# Exploring a nanobody's interface with a bacterial urease-associated protein

The target, a bacterial urease-associated protein or one domain of it: MLQMRPNCECCNKDLPNESAEARICTFECTFCADCADTRLKGVCPNCGGGFTVRPSRPERLLAKYPPSTERVYKPEGCGAAAA

The starting nanobody: QVQLQESGGGLVQAGGSLRLSCAASGRTDDIIAHGWYRQAPGKEREFVATIYINGTTFYADSVKGRFTISRDNAKNTVYLQMNSLKPEDTAVYYCAARLLGEKYYGYDSEEYYDYWGQGTQVTVSS

Predicted starting complex, target first:
């Protein structure tokens, strides 16, 4: 089950359930679209795989299956923006 | 459990070219990226280039457009083609490998990489 992580690992931008900007790798490392496209050039720094758009959890399920509140923020983990 | 061996270094005149090789052996199936770093005398080791297993590449600004990193999957070998060499490119060049896993730092930090080669000297004369 997707954890629905709350933020971008690169820039710490909030990525709530409804966000269209959330991107995930096969291990659910989570990034915003801008960081995934620019800083990471479409490659996850933890697995070397690609990204997909994260689906939103249906609103009526959020009470029983809430998104994760554990923030993973690694500002140095995504390399320089100019790469 | 991963061994990296650099080769191809040497002496070259400014404006010349060299191709470095890095052969990986051992348990290579979890490698997701390879990097090249260099260290000039009296300086800290600096990032040069990285290639991911999907072919995505990153370069330091100082080498962009002159150096090309590539990988031959069949040979488990990574290359650094260095063109238009300058005296300031003189350094020991190190190959590095990153395994699958979570780390705090990214590709342009030494801590990102799990294994390192012994280095190969590149000397660019004026």
């Amino acid at each position: 089950m997707l954890q629905m992580r709350p933020n971008c690992e690169c820039c710490n931008k909030d990525l709530p359930n409804e966000s269209a900007e959330a991107r995930i790798c096969t291990f659910e490392c989570t990034f915003c679209a801008d960081c995934a496209d620019t800083r990471l050039k479409g490659v996850c720094p933890n697995c070397g795989g690609g990204f997909t758009v994260r689906p939103s959890r249906p609103e009526r399920l959020l009470a029983k299956y809430p998104p994760s509140t554990e923030r993973v923020y690694k500002p140095e983990g995504c390399g320089a923006a100019a790469a | 459990q991963v061994q990296l061996q650099e080769s191809g270094g040497g002496l070259v005149q400014a404006g010349g070219s060299l191709r470095l090789s890095c052969a990986a052996s051992g348990r290579t199936d979890d490698i997701i990226a390879h990097g090249w770093y260099r260290q000039a005398p009296g300086k800290e080791r600096e990032f040069v280039a990285t290639i991911y297993i999907n072919g995505t590449t990153f370069y330091a600004d100082s080498v962009k457009g002159r150096f090309t990193i590539s990988r031959d999957n069949a040979k488990n070998t990574v290359y650094l083609q260095m063109n238009s060499l300058k005296p300031e490119d003189t350094a020991v060049y190190y190959c590095a490998a990153r395994l699958l896993g979570e780390k705090y730092y990214g590709y342009d930090s030494e801590e990102y990489y799990d294994y390192w080669g012994q280095g190969t000297q590149v000397t660019v004369s004026s």

The nanobody's CDR2 loop meets target Leu40, Lys41 and Val43. CDR1 and CDR3 share the target stretch from Pro45 to Gly48, and CDR3 also follows target Lys74 through Ala80.

None of these binders has been made or tested; structures and binding effects alike are predictions. Numbering is sequential along each chain, and every mutation is in the binder. The baseline is the best design so far, initially the starting nanobody.

## Step 1: Serine in place of Ile32, alanine in place of Phe58

Does binding survive these mutations intact?

Result: No, predicted binding weakens greatly. Binder Ile32 rests against target Asn46, Cys47 and Gly48, and binder Phe58 against target Leu40, Lys41 and Val43. Shrinking both plausibly sacrifices nonpolar packing, but the variant cannot be placed reliably on the target.

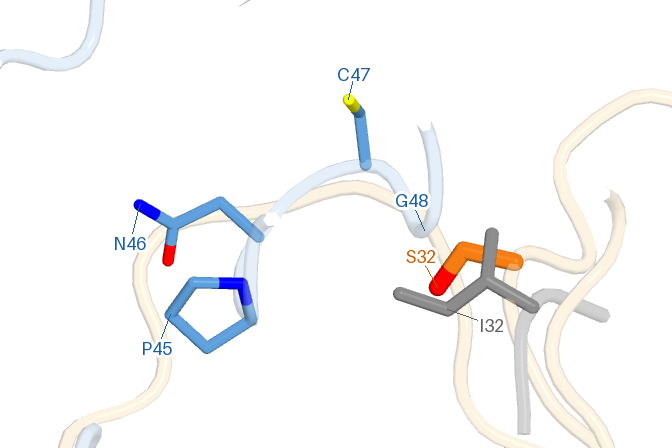
Serine (orange) in place of Ile32 (gray), with target Pro45 through Gly48 in blue. Only one of the repeated predictions is pictured each time, with dashes for its possible hydrogen bonds; a bond that most other predictions lack is treated as absent in the text.

## Step 2: Tryptophan in place of Thr56, isoleucine in place of Phe58, glutamine in place of Glu102

Would these mutations make the complex more or less stable?

Result: Far less stable, by prediction. In the baseline, binder Thr56 and Phe58 lie against target Lys41 and Val43, while binder Glu102 forms a salt bridge with target Lys74. Neutral glutamine cannot keep that bridge, but without a trustworthy structure the cause stays open.

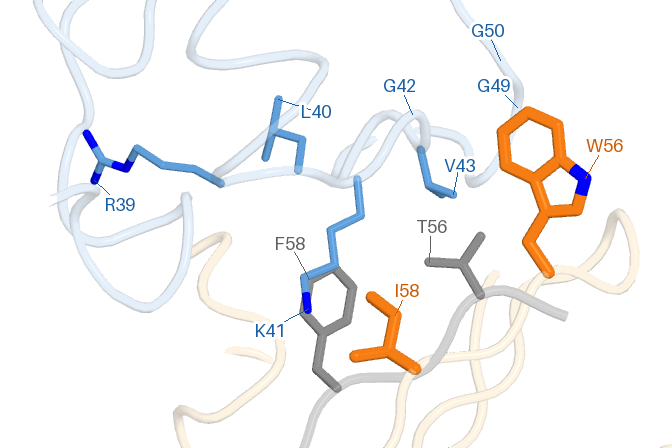
Tryptophan in place of Thr56 and isoleucine in place of Phe58, with target Leu40, Lys41 and Val43.

## Step 3: Arginine in place of Asn54, lysine in place of Tyr105

Does this variant show enhanced affinity over the baseline?

Result: Yes, predicted affinity is enhanced. In CDR2, Asn54 only grazes the target, whereas the longer arginine reaches target Gly49. In CDR3, Lys105 keeps tyrosine's contact with target Glu76 and adds a salt bridge to it. Either gain could matter, and both mutations enter the baseline.

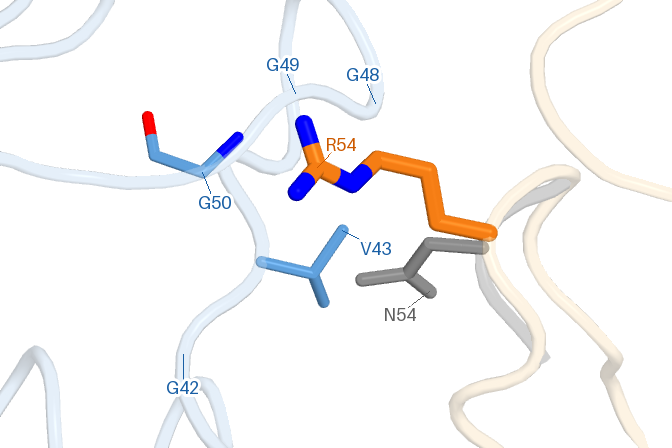
Arginine in place of Asn54, with target Val43, Gly48 and Gly49.

## Step 4: Threonine in place of Ile53, phenylalanine in place of Leu100, tyrosine in place of Glu102

Does binding come through this trio intact?

Result: Yes, and it is predicted to improve. Binder Phe100 covers target Phe27, Asn46 and Cys47, where the baseline's leucine meets only Cys47. Binder Tyr102 trades the salt bridge with target Lys74 for packing against target Cys29 and Asn46, and removes a negative charge near target Glu9.

Binder position 53 loses only a faint contact, and binder Tyr112 settles against target Pro45. Broader aromatic packing and less repulsion may explain the gain, though no mutation is isolated. All three carry forward.

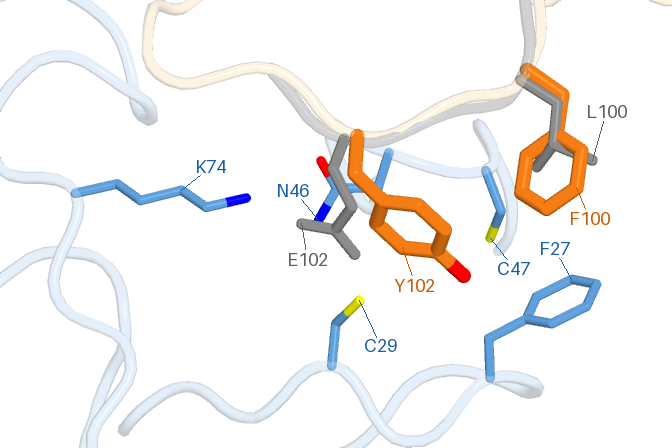
Phenylalanine in place of Leu100 and tyrosine in place of Glu102, with target Phe27, Cys29, Asn46 and Lys74.

## Step 5: Leucine in place of Ile32, phenylalanine in place of Tyr112

With this pair, is the complex more or less stable?

Result: Much less stable, as modelled. Binder Leu32 retains the contacts with target Cys47 and Gly48. Binder Phe112, lacking a hydroxyl, loses the hydrogen bond to the backbone of target Pro45 and most of its packing there. Binder Arg98 bonds to that backbone instead, while binder Phe100 slips off target Asn46. The missing hydroxyl is a reasonable suspect.

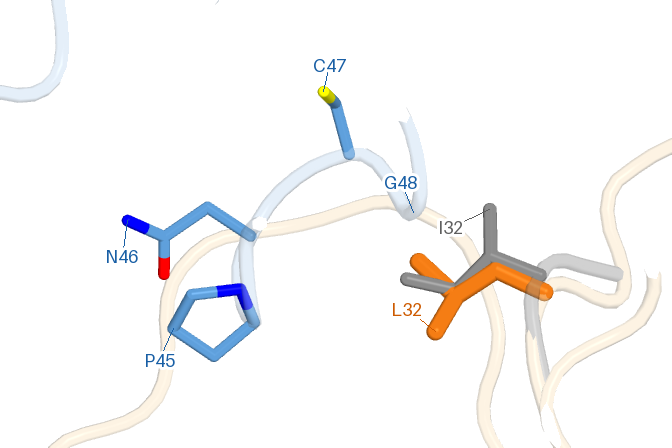
Leucine in place of Ile32, with target Pro45 through Gly48.

## Step 6: Serine in place of Arg54, arginine in place of Lys105

Is affinity enhanced over the baseline?

Result: No, computed affinity is sharply diminished. Binder Arg105 preserves both packing and salt bridge with target Glu76. The short Ser54, however, gives up arginine's packing against target Val43 and Gly49, which suggests that reach matters in this part of CDR2.

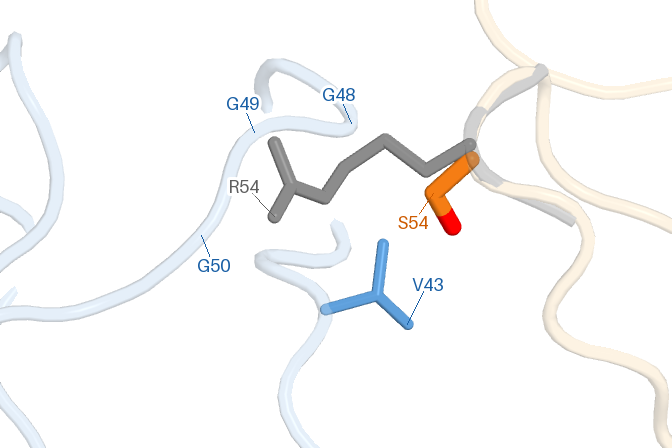
Serine in place of Arg54, with target Val43, Gly48 and Gly49.

## Step 7: Lysine in place of Arg98, proline in place of Phe100, tyrosine in place of Lys105

Does binding withstand these CDR3 mutations?

Result: No, it is expected to weaken severely. Binder Pro100 merely brushes target Asn46, abandoning target Phe27 and Cys47, and proline may also constrain the loop. Binder Tyr105 touches target Glu76 without a salt bridge, while binder position 98 remains peripheral.

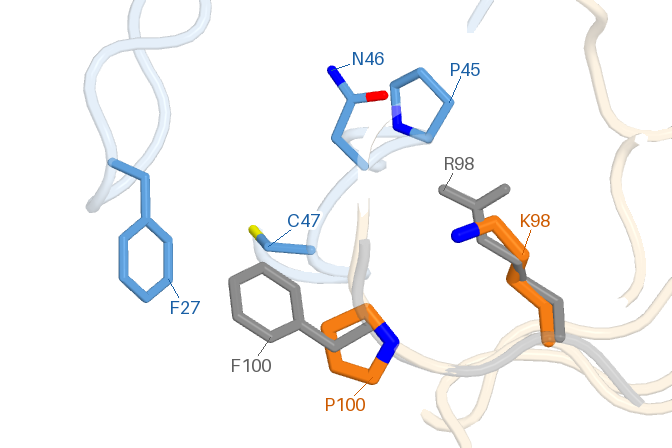
Proline in place of Phe100 and lysine in place of Arg98, with target Phe27 and Pro45 through Cys47.

## Step 8: Lysine in place of Arg98, arginine in place of Glu111

If these go into the binder, is the complex more or less stable?

Result: About equally stable, by prediction. Binder Lys98 skims target Pro45 and Asn46 as arginine does, and binder position 111 makes no lasting target contact with either charge. Both probably lie too far out to matter much. The baseline stays unchanged.

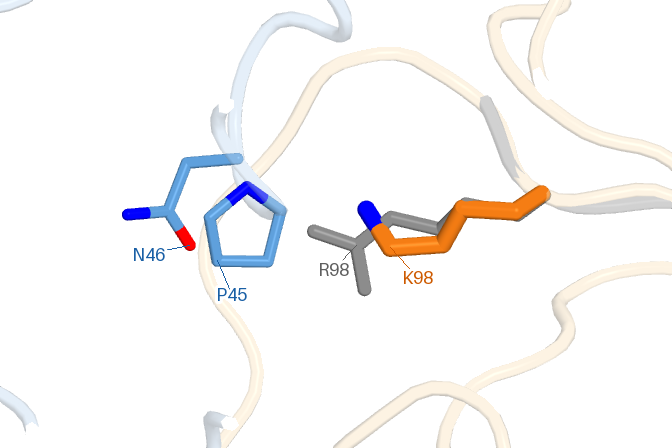
Lysine in place of Arg98, with target Pro45 and Asn46.

## Step 9: Tyrosine in place of Phe100, threonine in place of Lys105

Does this variant gain affinity over the baseline?

Result: No, predicted affinity falls steeply. Binder Tyr100 leaves target Phe27 and only skims target Asn46 and Cys47, perhaps because its hydroxyl fits poorly there. Binder Thr105, short and neutral, loses the salt bridge and most contact with target Glu76. Binder Phe58 also loses its packing against target Val43.

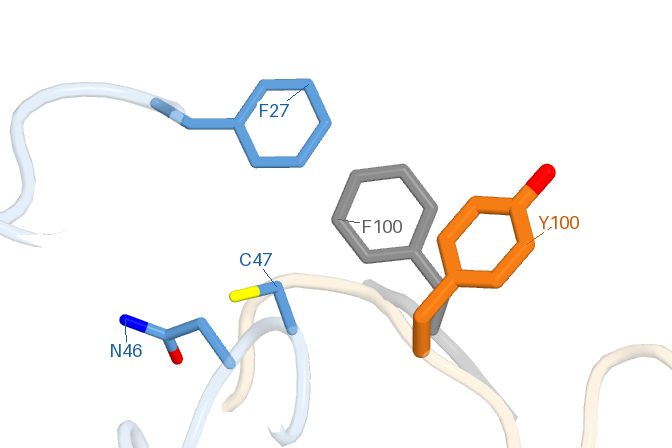
Tyrosine in place of Phe100, with target Phe27, Asn46 and Cys47.

## Step 10: Methionine in place of Tyr52, valine in place of Tyr104

Does binding survive this pair intact?

Result: No, modelled binding is much weaker. Binder Met52 keeps tyrosine's contact with target Val43, although binder Phe58 loses its own. Binder Val104 scarcely reaches target Lys74, against which tyrosine rests. Valine may be too short, but the CDR2 disturbance could also contribute.

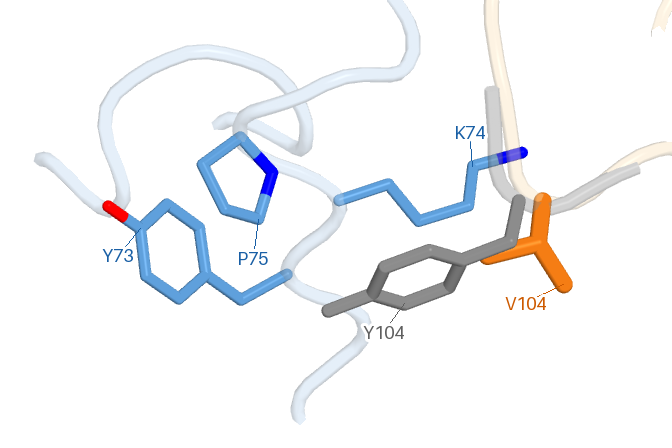
Valine in place of Tyr104, with target Tyr73, Lys74 and Pro75.

## Step 11: Lysine in place of Arg98, methionine in place of Tyr104

Would the complex be more or less stable with these mutations?

Result: More stable, as computed. Binder Met104 maintains the packing against target Lys74, whose long hydrocarbon stem may suit a flexible, nonpolar partner. Binder Lys98 remains marginal, and step 8 hints that it contributes little. Binder Lys105 actually loses its salt bridge to target Glu76, so the contacts do not explain the gain. Both mutations join the baseline.

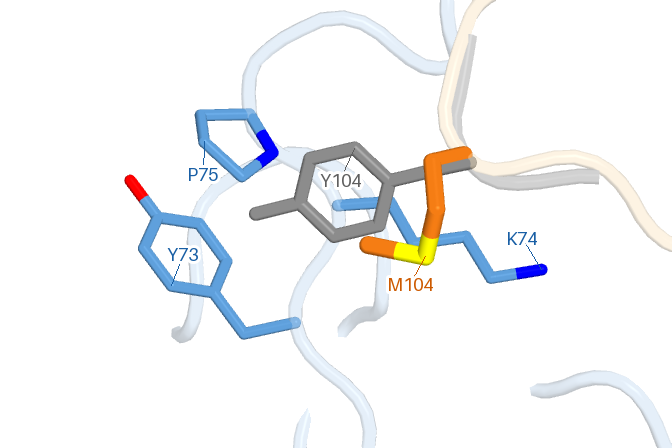
Methionine in place of Tyr104, with target Tyr73, Lys74 and Pro75.

## Step 12: Phenylalanine in place of Tyr107, aspartate in place of Tyr112

Does this variant show enhanced affinity?

Result: No, predicted affinity is greatly diminished. Binder position 107 lets go of target Gly79, and binder position 112 loses its hydrogen bond and packing with target Pro45. The nanobody shifts: its Phe47 meets target Ala80 and Ala81, and its Tyr52 meets target Pro45, while CDR3 loses hydrogen bonds to target Asn46 and Lys74. One or both of the replaced tyrosines may help position the loop.

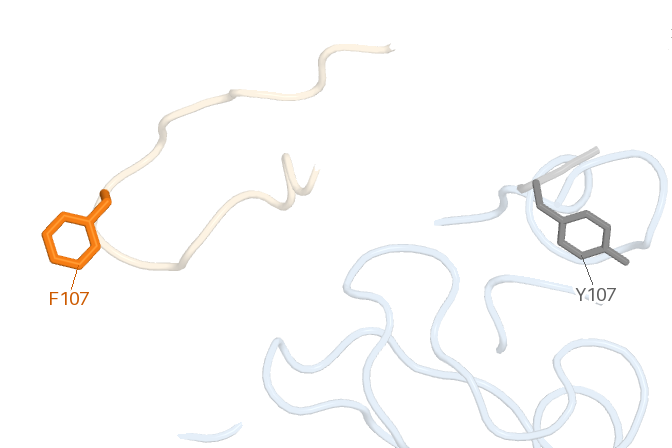
Phenylalanine in place of Tyr107, with the earlier binder laid onto the variant's pose and no target residues drawn.

## Step 13: Glutamine in place of both Thr57 and Phe58

Does binding survive these CDR2 mutations intact?

Result: No, it is predicted to weaken. Binder position 57 loses its backbone hydrogen bond to target Lys41. Binder Gln58 stays against that lysine and bonds to the backbone of target Arg39, but leaves target Leu40 and Val43. The new polar contact apparently cannot repay these losses.

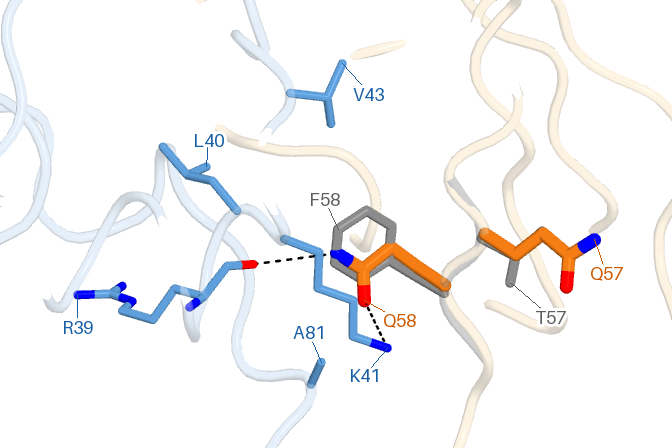
Glutamine in place of Thr57 and Phe58, with target Arg39, Leu40, Lys41 and Val43.

## Step 14: Threonine in place of Lys98, glutamine in place of Gly106, asparagine in place of Asp108

Would this trio leave the complex more or less stable?

Result: Far less stable, in the prediction. Binder Gln106 gains packing against target Pro45 and Gly77 through Gly79, but loses glycine's backbone hydrogen bond with target Glu76. Binder Asn108 drops aspartate's bond to the backbone of target Ala80, and binder Thr98 makes no consistent contact.

Elsewhere, binder Phe100 and Tyr102 leave target Asn46, although the salt bridge to target Glu76 returns. CDR3 seems to rearrange at a cost that its new contacts do not cover.

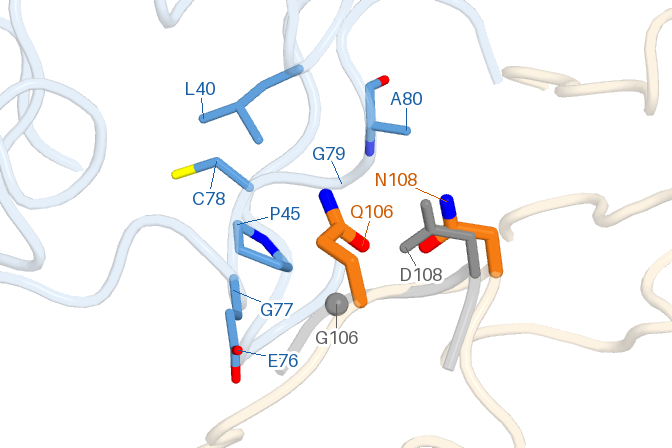
Glutamine in place of Gly106 and asparagine in place of Asp108, with target Pro45 and Glu76 through Ala80.

## Step 15: Asparagine in place of Tyr52, histidine in place of Lys103

Is this variant's affinity enhanced over the baseline?

Result: No, expected affinity is far lower. In the baseline, binder Tyr52 leans on target Val43, and the backbone of binder Lys103 bonds to target Lys74. Small, polar asparagine may suit valine poorly, but the variant's placement is too uncertain to tell.

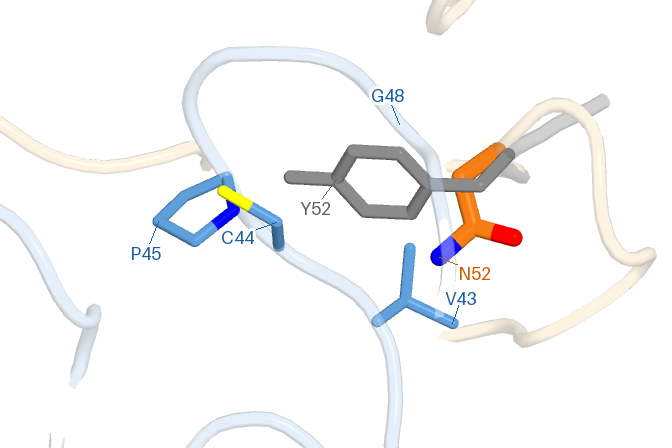
Asparagine in place of Tyr52, with target Val43, Cys44, Pro45 and Gly48.

## Step 16: Tyrosine in place of Phe58, isoleucine in place of Asp108

Does binding remain intact with these mutations?

Result: No, predicted binding weakens greatly. Tyrosine adds a hydroxyl where binder Phe58 covers target Leu40, Lys41 and Val43, and isoleucine lacks the polar side chain of binder Asp108, which bonds to the backbone of target Ala80. Either could hurt, but no dependable structure emerges to separate them.

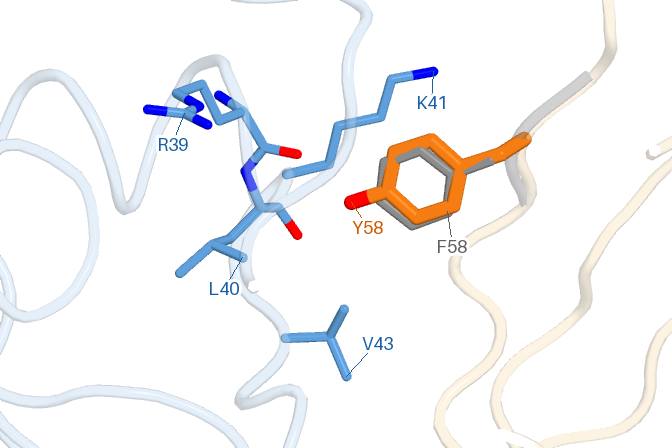
Tyrosine in place of Phe58, laid onto the earlier design's pose, with target Arg39, Leu40, Lys41 and Val43.

## The resulting design

The best design is the baseline from step 11. It carries Thr53, Arg54, Lys98, Phe100, Tyr102, Met104 and Lys105, and is predicted to bind far better than the starting nanobody, through a confidently modelled interface.

Its sequence: QVQLQESGGGLVQAGGSLRLSCAASGRTDDIIAHGWYRQAPGKEREFVATIYTRGTTFYADSVKGRFTISRDNAKNTVYLQMNSLKPEDTAVYYCAAKLFGYKMKGYDSEEYYDYWGQGTQVTVSS

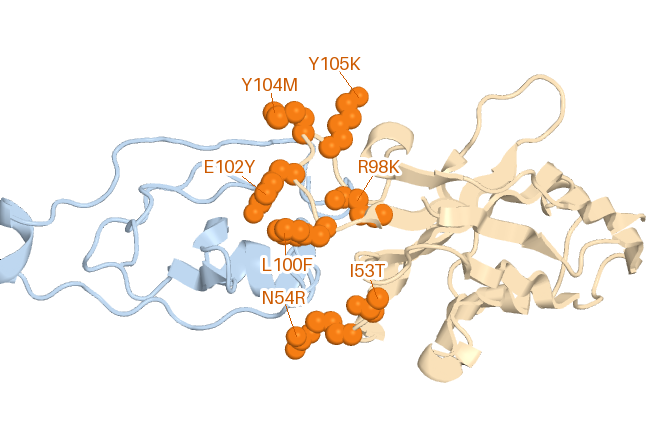
The whole final complex, with the target pale blue, the binder pale orange and side chains that differ from the start as orange spheres.

## What does this target want from a binder?

Because every step combines mutations, preferences at single positions remain inferences.

Around target Leu40 through Gly49, the predictions favor substantial side chains that pack closely: binder Ile32, Tyr52 and Phe58, with a long residue such as arginine at 54. Near target Phe27, Cys29 and Asn46, they favor the aromatic rings of binder Phe100 and Tyr102. Target Pro45 appears best served by binder Tyr112, which offers both a ring and a hydroxyl.

Along target Lys74 through Ala80, they favor a binder with flexible, nonpolar Met104, Tyr107 for packing, Asp108 for hydrogen bonding, and Lys105, although its salt bridge appears dispensable. They also favor preserving the backbone hydrogen bonds of binder Thr57, Gly101, Lys103 and Gly106.

The predictions argue against shortening the packing residues, enlarging binder Gly106, or assuming that phenylalanine and tyrosine are interchangeable: every variant with that swap at binder position 58, 100, 107 or 112 is predicted to bind far worse.